The target is the terminase small subunit: MSRKMSIEKQDVAIQLEYERLRQTLSGISAEKLAAADNLIQRCAFMTITLQILEDEVKSKGPTILMHNGKQTMRVENPAQKSYNTMINRYTAAMDKLLSLLPRESAIMPADPNKESDGFDDFVEERGE

The starting binder is an antibody Fv, comprising heavy-chain (HC) and light-chain (LC) variable domains: VH: QVQLVQSGAEVKKPGASVKVSCKASGYTDRPELIHWVRQAPGQGLEWMGYIFPSSNKPKYNEKFKGKATMTSDTSASTAYMELSSLRSDDTAVYYCARIELYDFLVDEYWGQGTTVTVSS VL: DIVMTQSPSTLSASVGDRVTITCKASQSIDKDVAWYQQKPGKAPKLLISDAEDLESGVPSRFSGSGSGTEFTLTISSLQPDDFATYFCQQYQDLKLTFGQGTKLEIK

In silico complex, binder last:
Amino acid sequence: MSRKMSIEKQDVAIQLEYERLRQTLSGISAEKLAAADNLIQRCAFMTITLQILEDEVKSKGPTILMHNGKQTMRVENPAQKSYNTMINRYTAAMDKLLSLLPRESAIMPADPNKESDGFDDFVEERGE
Amino acid sequence: QVQLVQSGAEVKKPGASVKVSCKASGYTDRPELIHWVRQAPGQGLEWMGYIFPSSNKPKYNEKFKGKATMTSDTSASTAYMELSSLRSDDTAVYYCARIELYDFLVDEYWGQGTTVTVSS
Amino acid sequence: DIVMTQSPSTLSASVGDRVTITCKASQSIDKDVAWYQQKPGKAPKLLISDAEDLESGVPSRFSGSGSGTEFTLTISSLQPDDFATYFCQQYQDLKLTFGQGTKLEIK
Repeated sequence: MSRKMSIEKQDVAIQLEYERLRQTLSGISAEKLAAADNLIQRCAFMTITLQILEDEVKSKGPTILMHNGKQTMRVENPAQKSYNTMINRYTAAMDKLLSLLPRESAIMPADPNKESDGFDDFVEERGE
Repeated sequence: QVQLVQSGAEVKKPGASVKVSCKASGYTDRPELIHWVRQAPGQGLEWMGYIFPSSNKPKYNEKFKGKATMTSDTSASTAYMELSSLRSDDTAVYYCARIELYDFLVDEYWGQGTTVTVSS
Repeated sequence: DIVMTQSPSTLSASVGDRVTITCKASQSIDKDVAWYQQKPGKAPKLLISDAEDLESGVPSRFSGSGSGTEFTLTISSLQPDDFATYFCQQYQDLKLTFGQGTKLEIK
């Protein structure tokens, strides 16, 4: 059962994420921060939108049944499709944003349901 | 674990003002909304508004516009609520709270409350 | 504004009783309801979120149900520690509203 977050709650969540990102980047020059402001806004928007899409995919699954007359078929959940597209753009935008940080100040993206893909954390194992 | 610690009880005369503080102690990894809620003696809870702490942007319940002023000091991790032109019916316990109740996040905690008593 | 109407205002019961408190919303709020317990001189304590999700550390005798406009909090077997005031609260929007409260008293 999916629920649509109200516009007001979305706006506040986006504003809070925007503020988190500005705070994380507060160590860069004021000129760089001002130049990056629109990118920060886009990243904050995408963070919240990705969370909403994840909730819908968790609720309904990555595929759904579609009824068309007498036919029933399993099709990709539109929320899964939107998620797959936006995560790529989000990753690119966040990479550019994080490149503004001094080397020792990297941040983690806000993603309550993030998955480790295993490559970043694995120690190579032999014998396979 | 985050705690919200509020300033102590206040006794005021009508016409005065009072400023209640709400300090976040402990670790927090992100800015969160601070809600203000009052409870008159023997009464229910009444939402007064919220503030974005990092941007110092409040949103008021219309009932309390002109009565309450909410501010924040990010460097002190402290939110404030000032009540002006106090009247006896402003006597209440005033709570600050962080209330994040979303499908993807449930995180909720309250300050201990600040009793404001307005009497002649 | 979303009005939360809570009943009863006062409830007298004995240890071991099963009690039910009801909350009605003035519009559909899906499952965006929290239930709180408040003891005198203390801040509210969250018991249940999302209408039915029990918070960590809350005894299993507490349960919630409902969706849309009507919600219930049930205590299956009252204990002495359960005599308190209970509030529902909607969070579908950020203009939070609370029920009037139900004072649960020892009979």

The site is largely helical. Target residues V12, A13 and L16 form a nonpolar patch, flanked by E8 and K9 at one end and E19 and R20 at the other. HC L33, F52 and Y102 cover this patch, CDR-H3 also reaches toward the target's Q51 and D55, and the light chain meets the stretch from R3 to V12. Binder residues carry HC or LC, target residues have no prefix, and numbering is sequential along each chain rather than by an antibody scheme. All structures and outcomes are computed, not measured, with each effect drawn from a comparison of predicted interfaces.

The first design combines LC Y91D and LC Q92K in CDR-L3, and its predicted binding is stronger than that of the start. LC D91 keeps the tyrosine's backbone hydrogen bond to K9 and adds a salt bridge, while LC K92 gives up a backbone hydrogen bond to S6. HC L101 trades its own bond to K9 for packing against K9, V12 and A13. The new charge pair plausibly helps, although the edits cannot be judged separately. Both are carried forward as the running best.

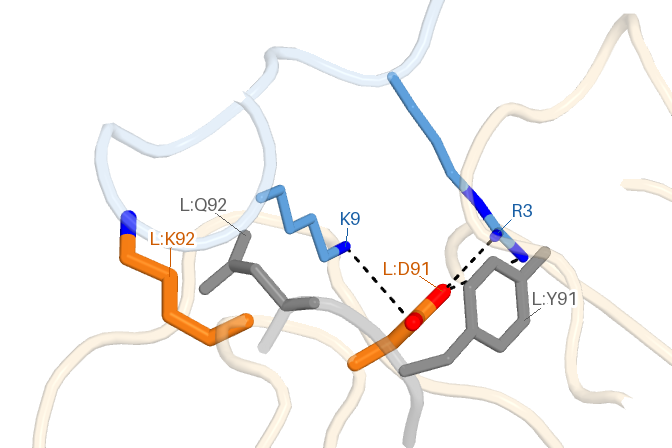
LC Y91D and LC Q92K beside R3 and K9, with old side chains gray, new ones orange and target residues blue. Here and below, any dashes link polar atoms that lie close in one sampled model; the text follows the consensus of the predictions, so the two can differ.

With HC L33N in CDR-H1 and LC K95L in CDR-L3, predicted affinity decreases sharply. In the running best, HC L33 rests against V12 and L16, whereas LC K95 has no stable target contact. The edited binder cannot be placed reliably, so its contacts are unknown. A polar amide probably suits the nonpolar patch poorly, but either edit could contribute, and neither is kept.

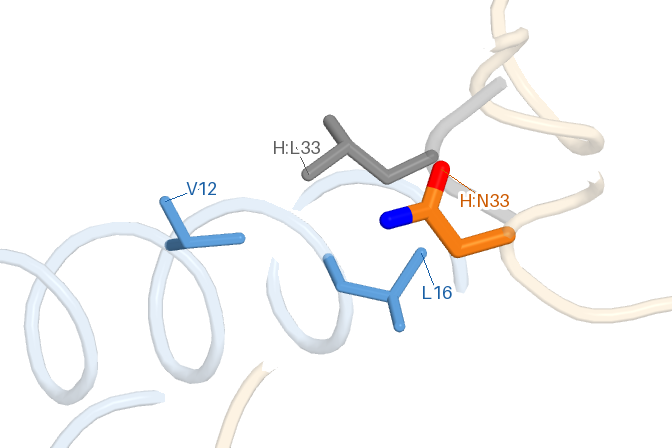
HC L33N with target residues V12 and L16.

HC K59N, in CDR-H2, leaves computed binding essentially unchanged. The lysine forms a salt bridge with E8, and the asparagine finds no lasting partner. This charge pair therefore seems to contribute little, perhaps because water competes well for both groups. The running best retains the lysine.

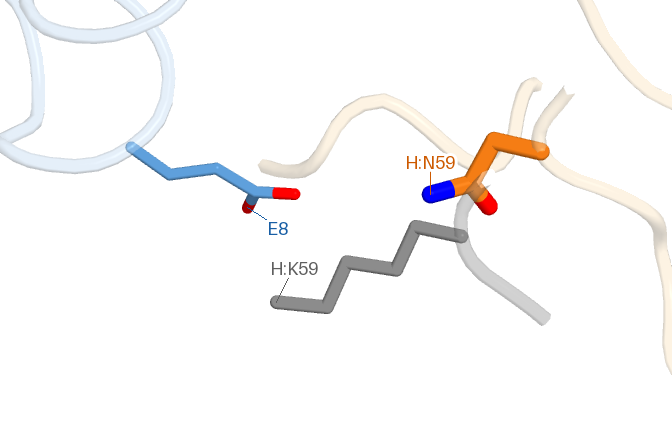
HC K59N with target residue E8.

HC S54I, also in CDR-H2, is expected to enhance affinity. Serine lies against E19 alone, while isoleucine reaches R20 and Q23 as well. Although these target residues have polar tips, their methylene groups offer a surface that a branched hydrocarbon can cover, which may explain the gain. HC S55 also acquires a backbone hydrogen bond to E19, and HC F104 meets D55. The edit joins the running best.

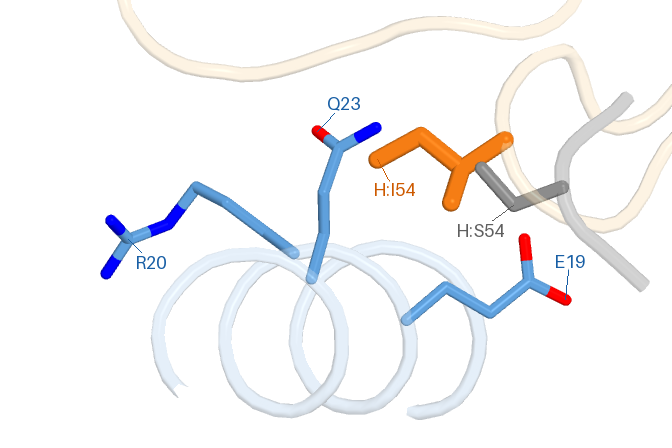
HC S54I among target residues E19, R20 and Q23.

After LC D32N in CDR-L1, predicted affinity stays about level. Replacing the carboxylate with a neutral amide removes a salt bridge to R3, and no persistent contact takes its place. That bridge appears dispensable, and the running best stands.

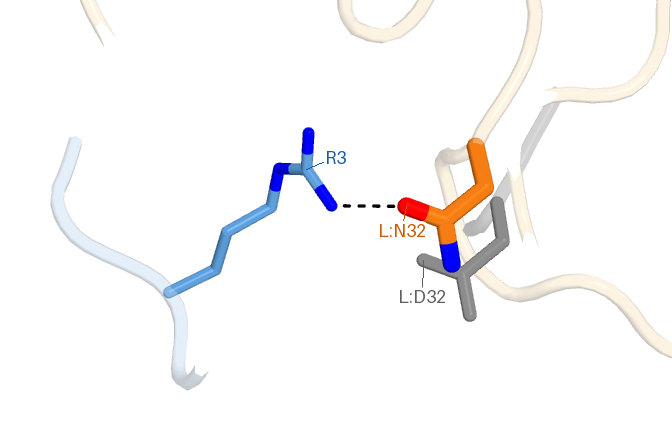
LC D32N with target residue R3.

A design carrying HC D29N, HC F52Q and HC L101R, one in each heavy-chain CDR, is far less likely to bind, by the model. HC position 29 only grazes R20 in either form. The ring of HC F52 spans V12, Q15, L16 and E19, but glutamine merely brushes Q15, L16 and E19. HC R101 loses the leucine's packing and scarcely meets K9, a like charge. Loss of nonpolar cover probably outweighs the new contacts of HC D103 with K4 and M5. All three edits are dropped.

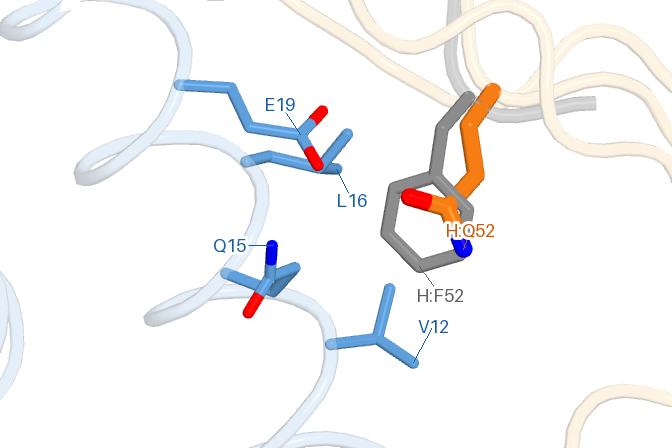
HC F52Q with target residues V12, Q15, L16 and E19.

When HC I54T, HC S55M and LC D93E are combined, computed binding goes down steeply. Threonine retains only glancing contact with E19 and Q23. Methionine lies against Q15 and E19 but lacks the serine's hydroxyl, and the hydrogen bonding to E19 disappears. LC E93 only skims E8, a like charge that lay close to the aspartate. HC L33 also loses L16, and HC F52 loses E19, suggesting a poorer fit along the helix. None of these edits is retained.

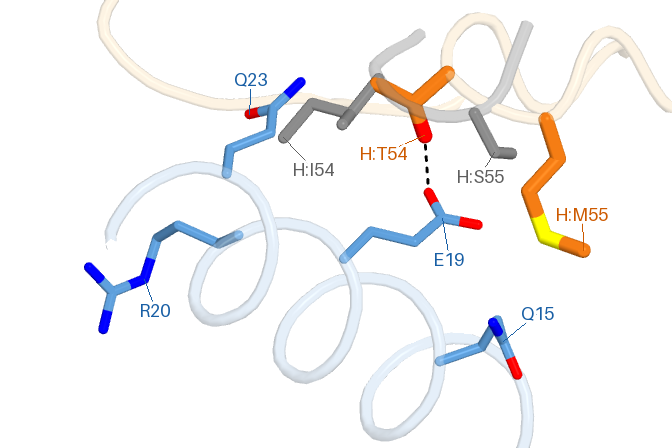
HC I54T and HC S55M with target residues Q15, E19, R20 and Q23.

Pairing HC I54T with HC D103L in CDR-H3 makes predicted binding weaker. The smaller, more polar threonine keeps E19 but loses R20 and Q23, and the backbone hydrogen bond between HC S55 and E19 goes too. HC L103 reaches Q51, where the aspartate had no regular partner. The losses in CDR-H2 may outweigh that addition, and the running best is unchanged.

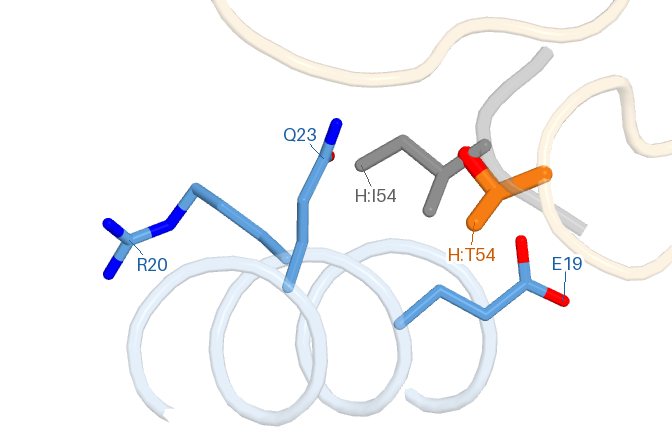
HC I54T with target residues E19, R20 and Q23.

Together, HC S55K and HC L101W are expected to reduce affinity greatly. Lysine exchanges the serine's hydrogen bonding and packing at E19 for a salt bridge. Tryptophan contacts K9, V12 and A13 as leucine does, but its surroundings rearrange: HC F52 loses V12, HC I54 loses R20, and HC Y102 gains L16. The larger side chains may crowd a close-fitting surface, though their effects are not separable. Both are set aside.

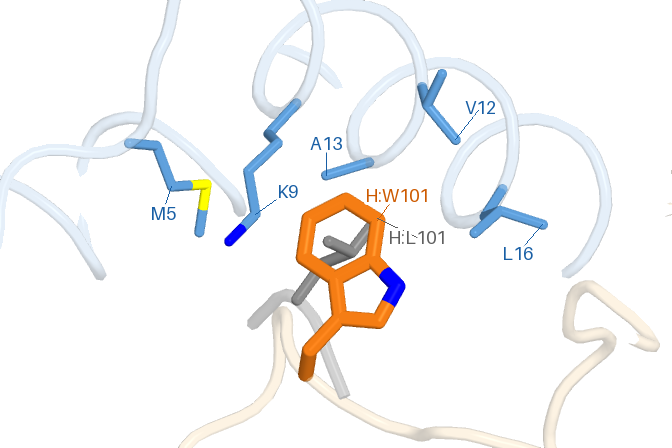
HC L101W with target residues M5, K9, V12, A13 and L16.

With LC K31Y in CDR-L1, the design is about as likely to bind as the running best, by the model. Neither side chain engages the target consistently, and the loss of contact between HC F104 and D55 has no evident cost. The edit is not adopted.

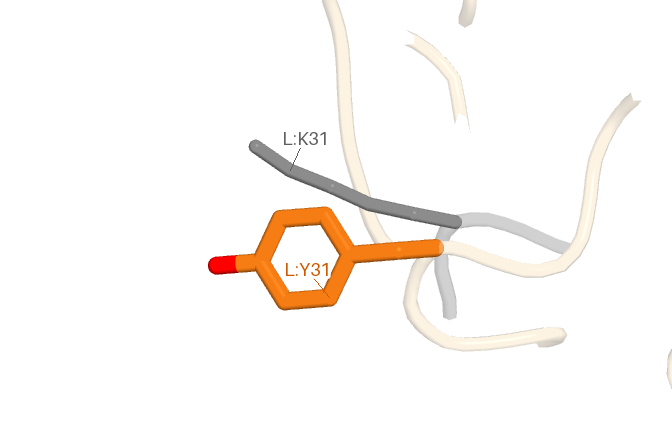
LC K31Y, with no target residue near enough to be drawn.

For HC E32Y in CDR-H1 with HC F104H in CDR-H3, predicted affinity decreases. HC position 32 stays at the fringe of L16. Histidine preserves the phenylalanine's contact with D55 and adds a backbone hydrogen bond to Q51, but the binder shifts. HC I54 loses R20, HC Y102 loses Q51, and HC D103 approaches the similarly charged E54. This rearrangement may cost more than the new bond returns, and neither edit is kept.

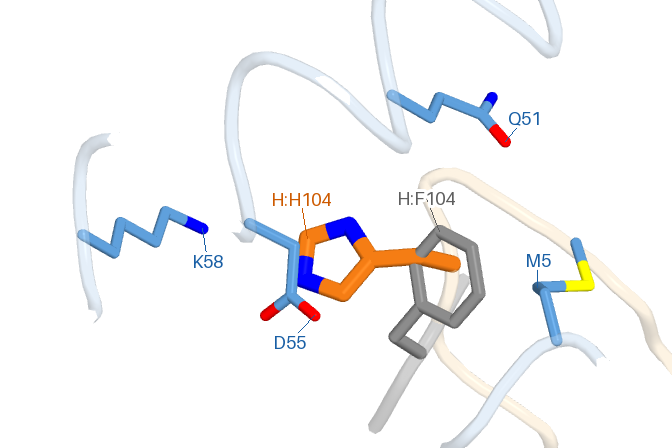
HC F104H with target residues M5, Q51, D55 and K58, the old binder superposed on the new pose.

Combining HC F52N and HC Y102S gives much weaker predicted binding. In the running best, HC F52 covers the helix from V12 to E19, and HC Y102 lies against A13, I48 and Q51. No trustworthy arrangement emerges for the edited complex. Small polar side chains presumably cannot replace these broad aromatic surfaces, although the share of each edit is unknown. Both rings stay.

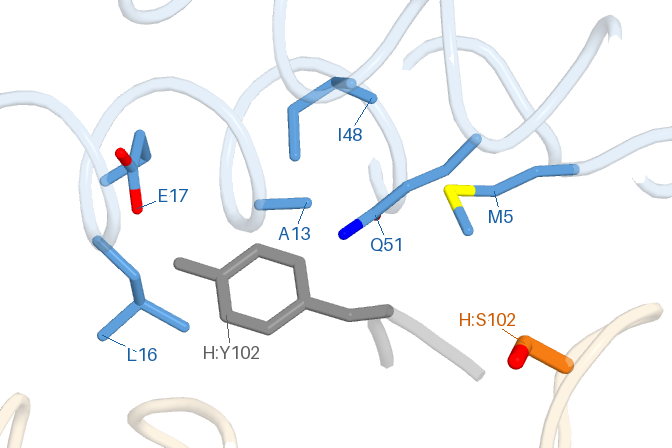
HC Y102S with target residues M5, A13, L16, E17, I48 and Q51, the variant superposed on the earlier design's pose.

With HC D103L, HC L105E and LC D32N, computed binding goes up. Unlike the unengaged aspartate, HC L103 settles against M5, Q51, I52 and D55, a partly nonpolar, partly acidic surface that plausibly suits leucine better. LC N32 trades the salt bridge with R3 for a hydrogen bond to K9. HC position 105 has no stable target contact before or after, so contacts do not explain any part it plays. HC D103L and LC D32N both make contacts here that they lacked in earlier designs, suggesting that context matters. The three edits enter the running best as a set.

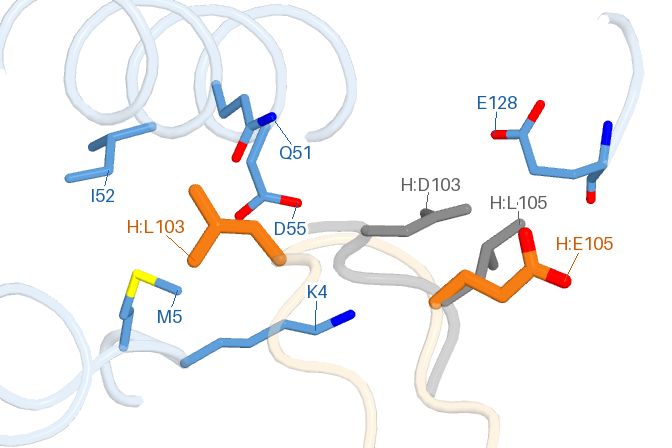
HC D103L and HC L105E with target residues K4, M5, Q51, I52, D55 and E128, the old binder superposed on the new pose.

Adding HC Y27L, HC I54H and LC D50Y makes predicted binding weaker. HC position 27 remains out of steady contact. Histidine keeps the isoleucine's contact with Q23 but loses E19. In CDR-L2, tyrosine replaces an unengaged aspartate, lying against R3 and hydrogen bonding to the backbone of K4, while LC K92 loses its packing against S6. The gains apparently fail to offset the losses, and these edits are discarded.

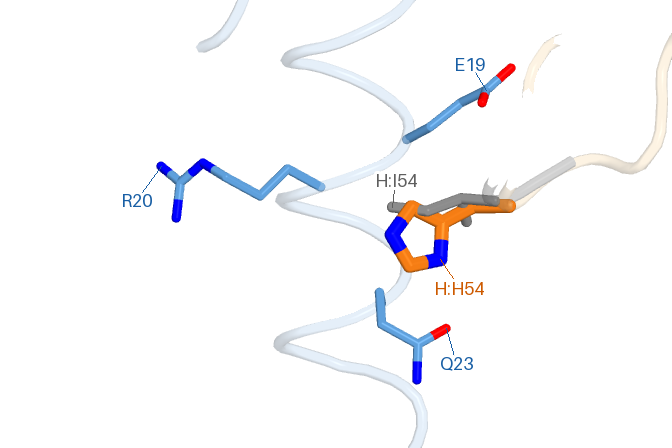
HC I54H with target residues E19, R20 and Q23.

The best design overall carries HC S54I, D103L and L105E with LC D32N, Y91D and Q92K. Its interface is modelled with confidence, and its predicted binding is far stronger than that of the start.

Its sequence is: VH: QVQLVQSGAEVKKPGASVKVSCKASGYTDRPELIHWVRQAPGQGLEWMGYIFPISNKPKYNEKFKGKATMTSDTSASTAYMELSSLRSDDTAVYYCARIELYLFEVDEYWGQGTTVTVSS VL: DIVMTQSPSTLSASVGDRVTITCKASQSIDKNVAWYQQKPGKAPKLLISDAEDLESGVPSRFSGSGSGTEFTLTISSLQPDDFATYFCQQDKDLKLTFGQGTKLEIK

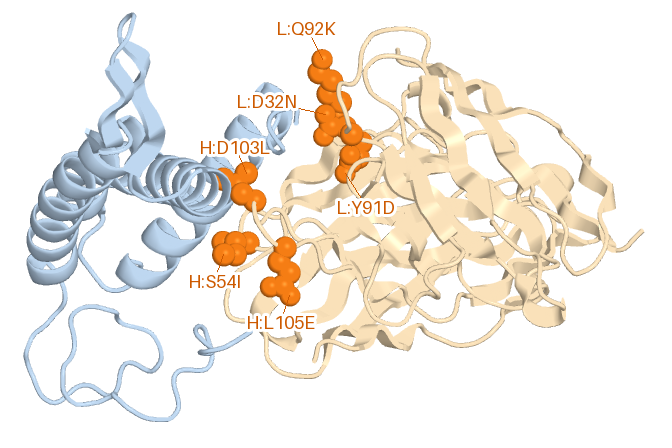
The whole final complex, with the target pale blue, the binder pale orange and side chains that differ from the start as orange spheres.

For this target, the predictions favor a hydrophobic center, with HC L33, F52 and L101 covering V12, A13 and L16. Beside it, they favor a branched nonpolar side chain at HC 54 against E19 and Q23, the only gain traced to a single edit, and a small hydrogen-bonding serine at HC 55. The helix from Q51 to K58 is best met by aromatic HC Y102 and F104 and, in the final combination, leucine at HC 103. K9 is paired with an acid at LC 91 and an amide at LC 32, whereas the salt bridges from HC 59 to E8 and from LC 32 to R3 appear optional. Judging from combined edits, the predictions disfavor polar replacements at HC 33, 52, 54, 102 and 104, longer side chains at HC 55, and bulky or positive ones at HC 101.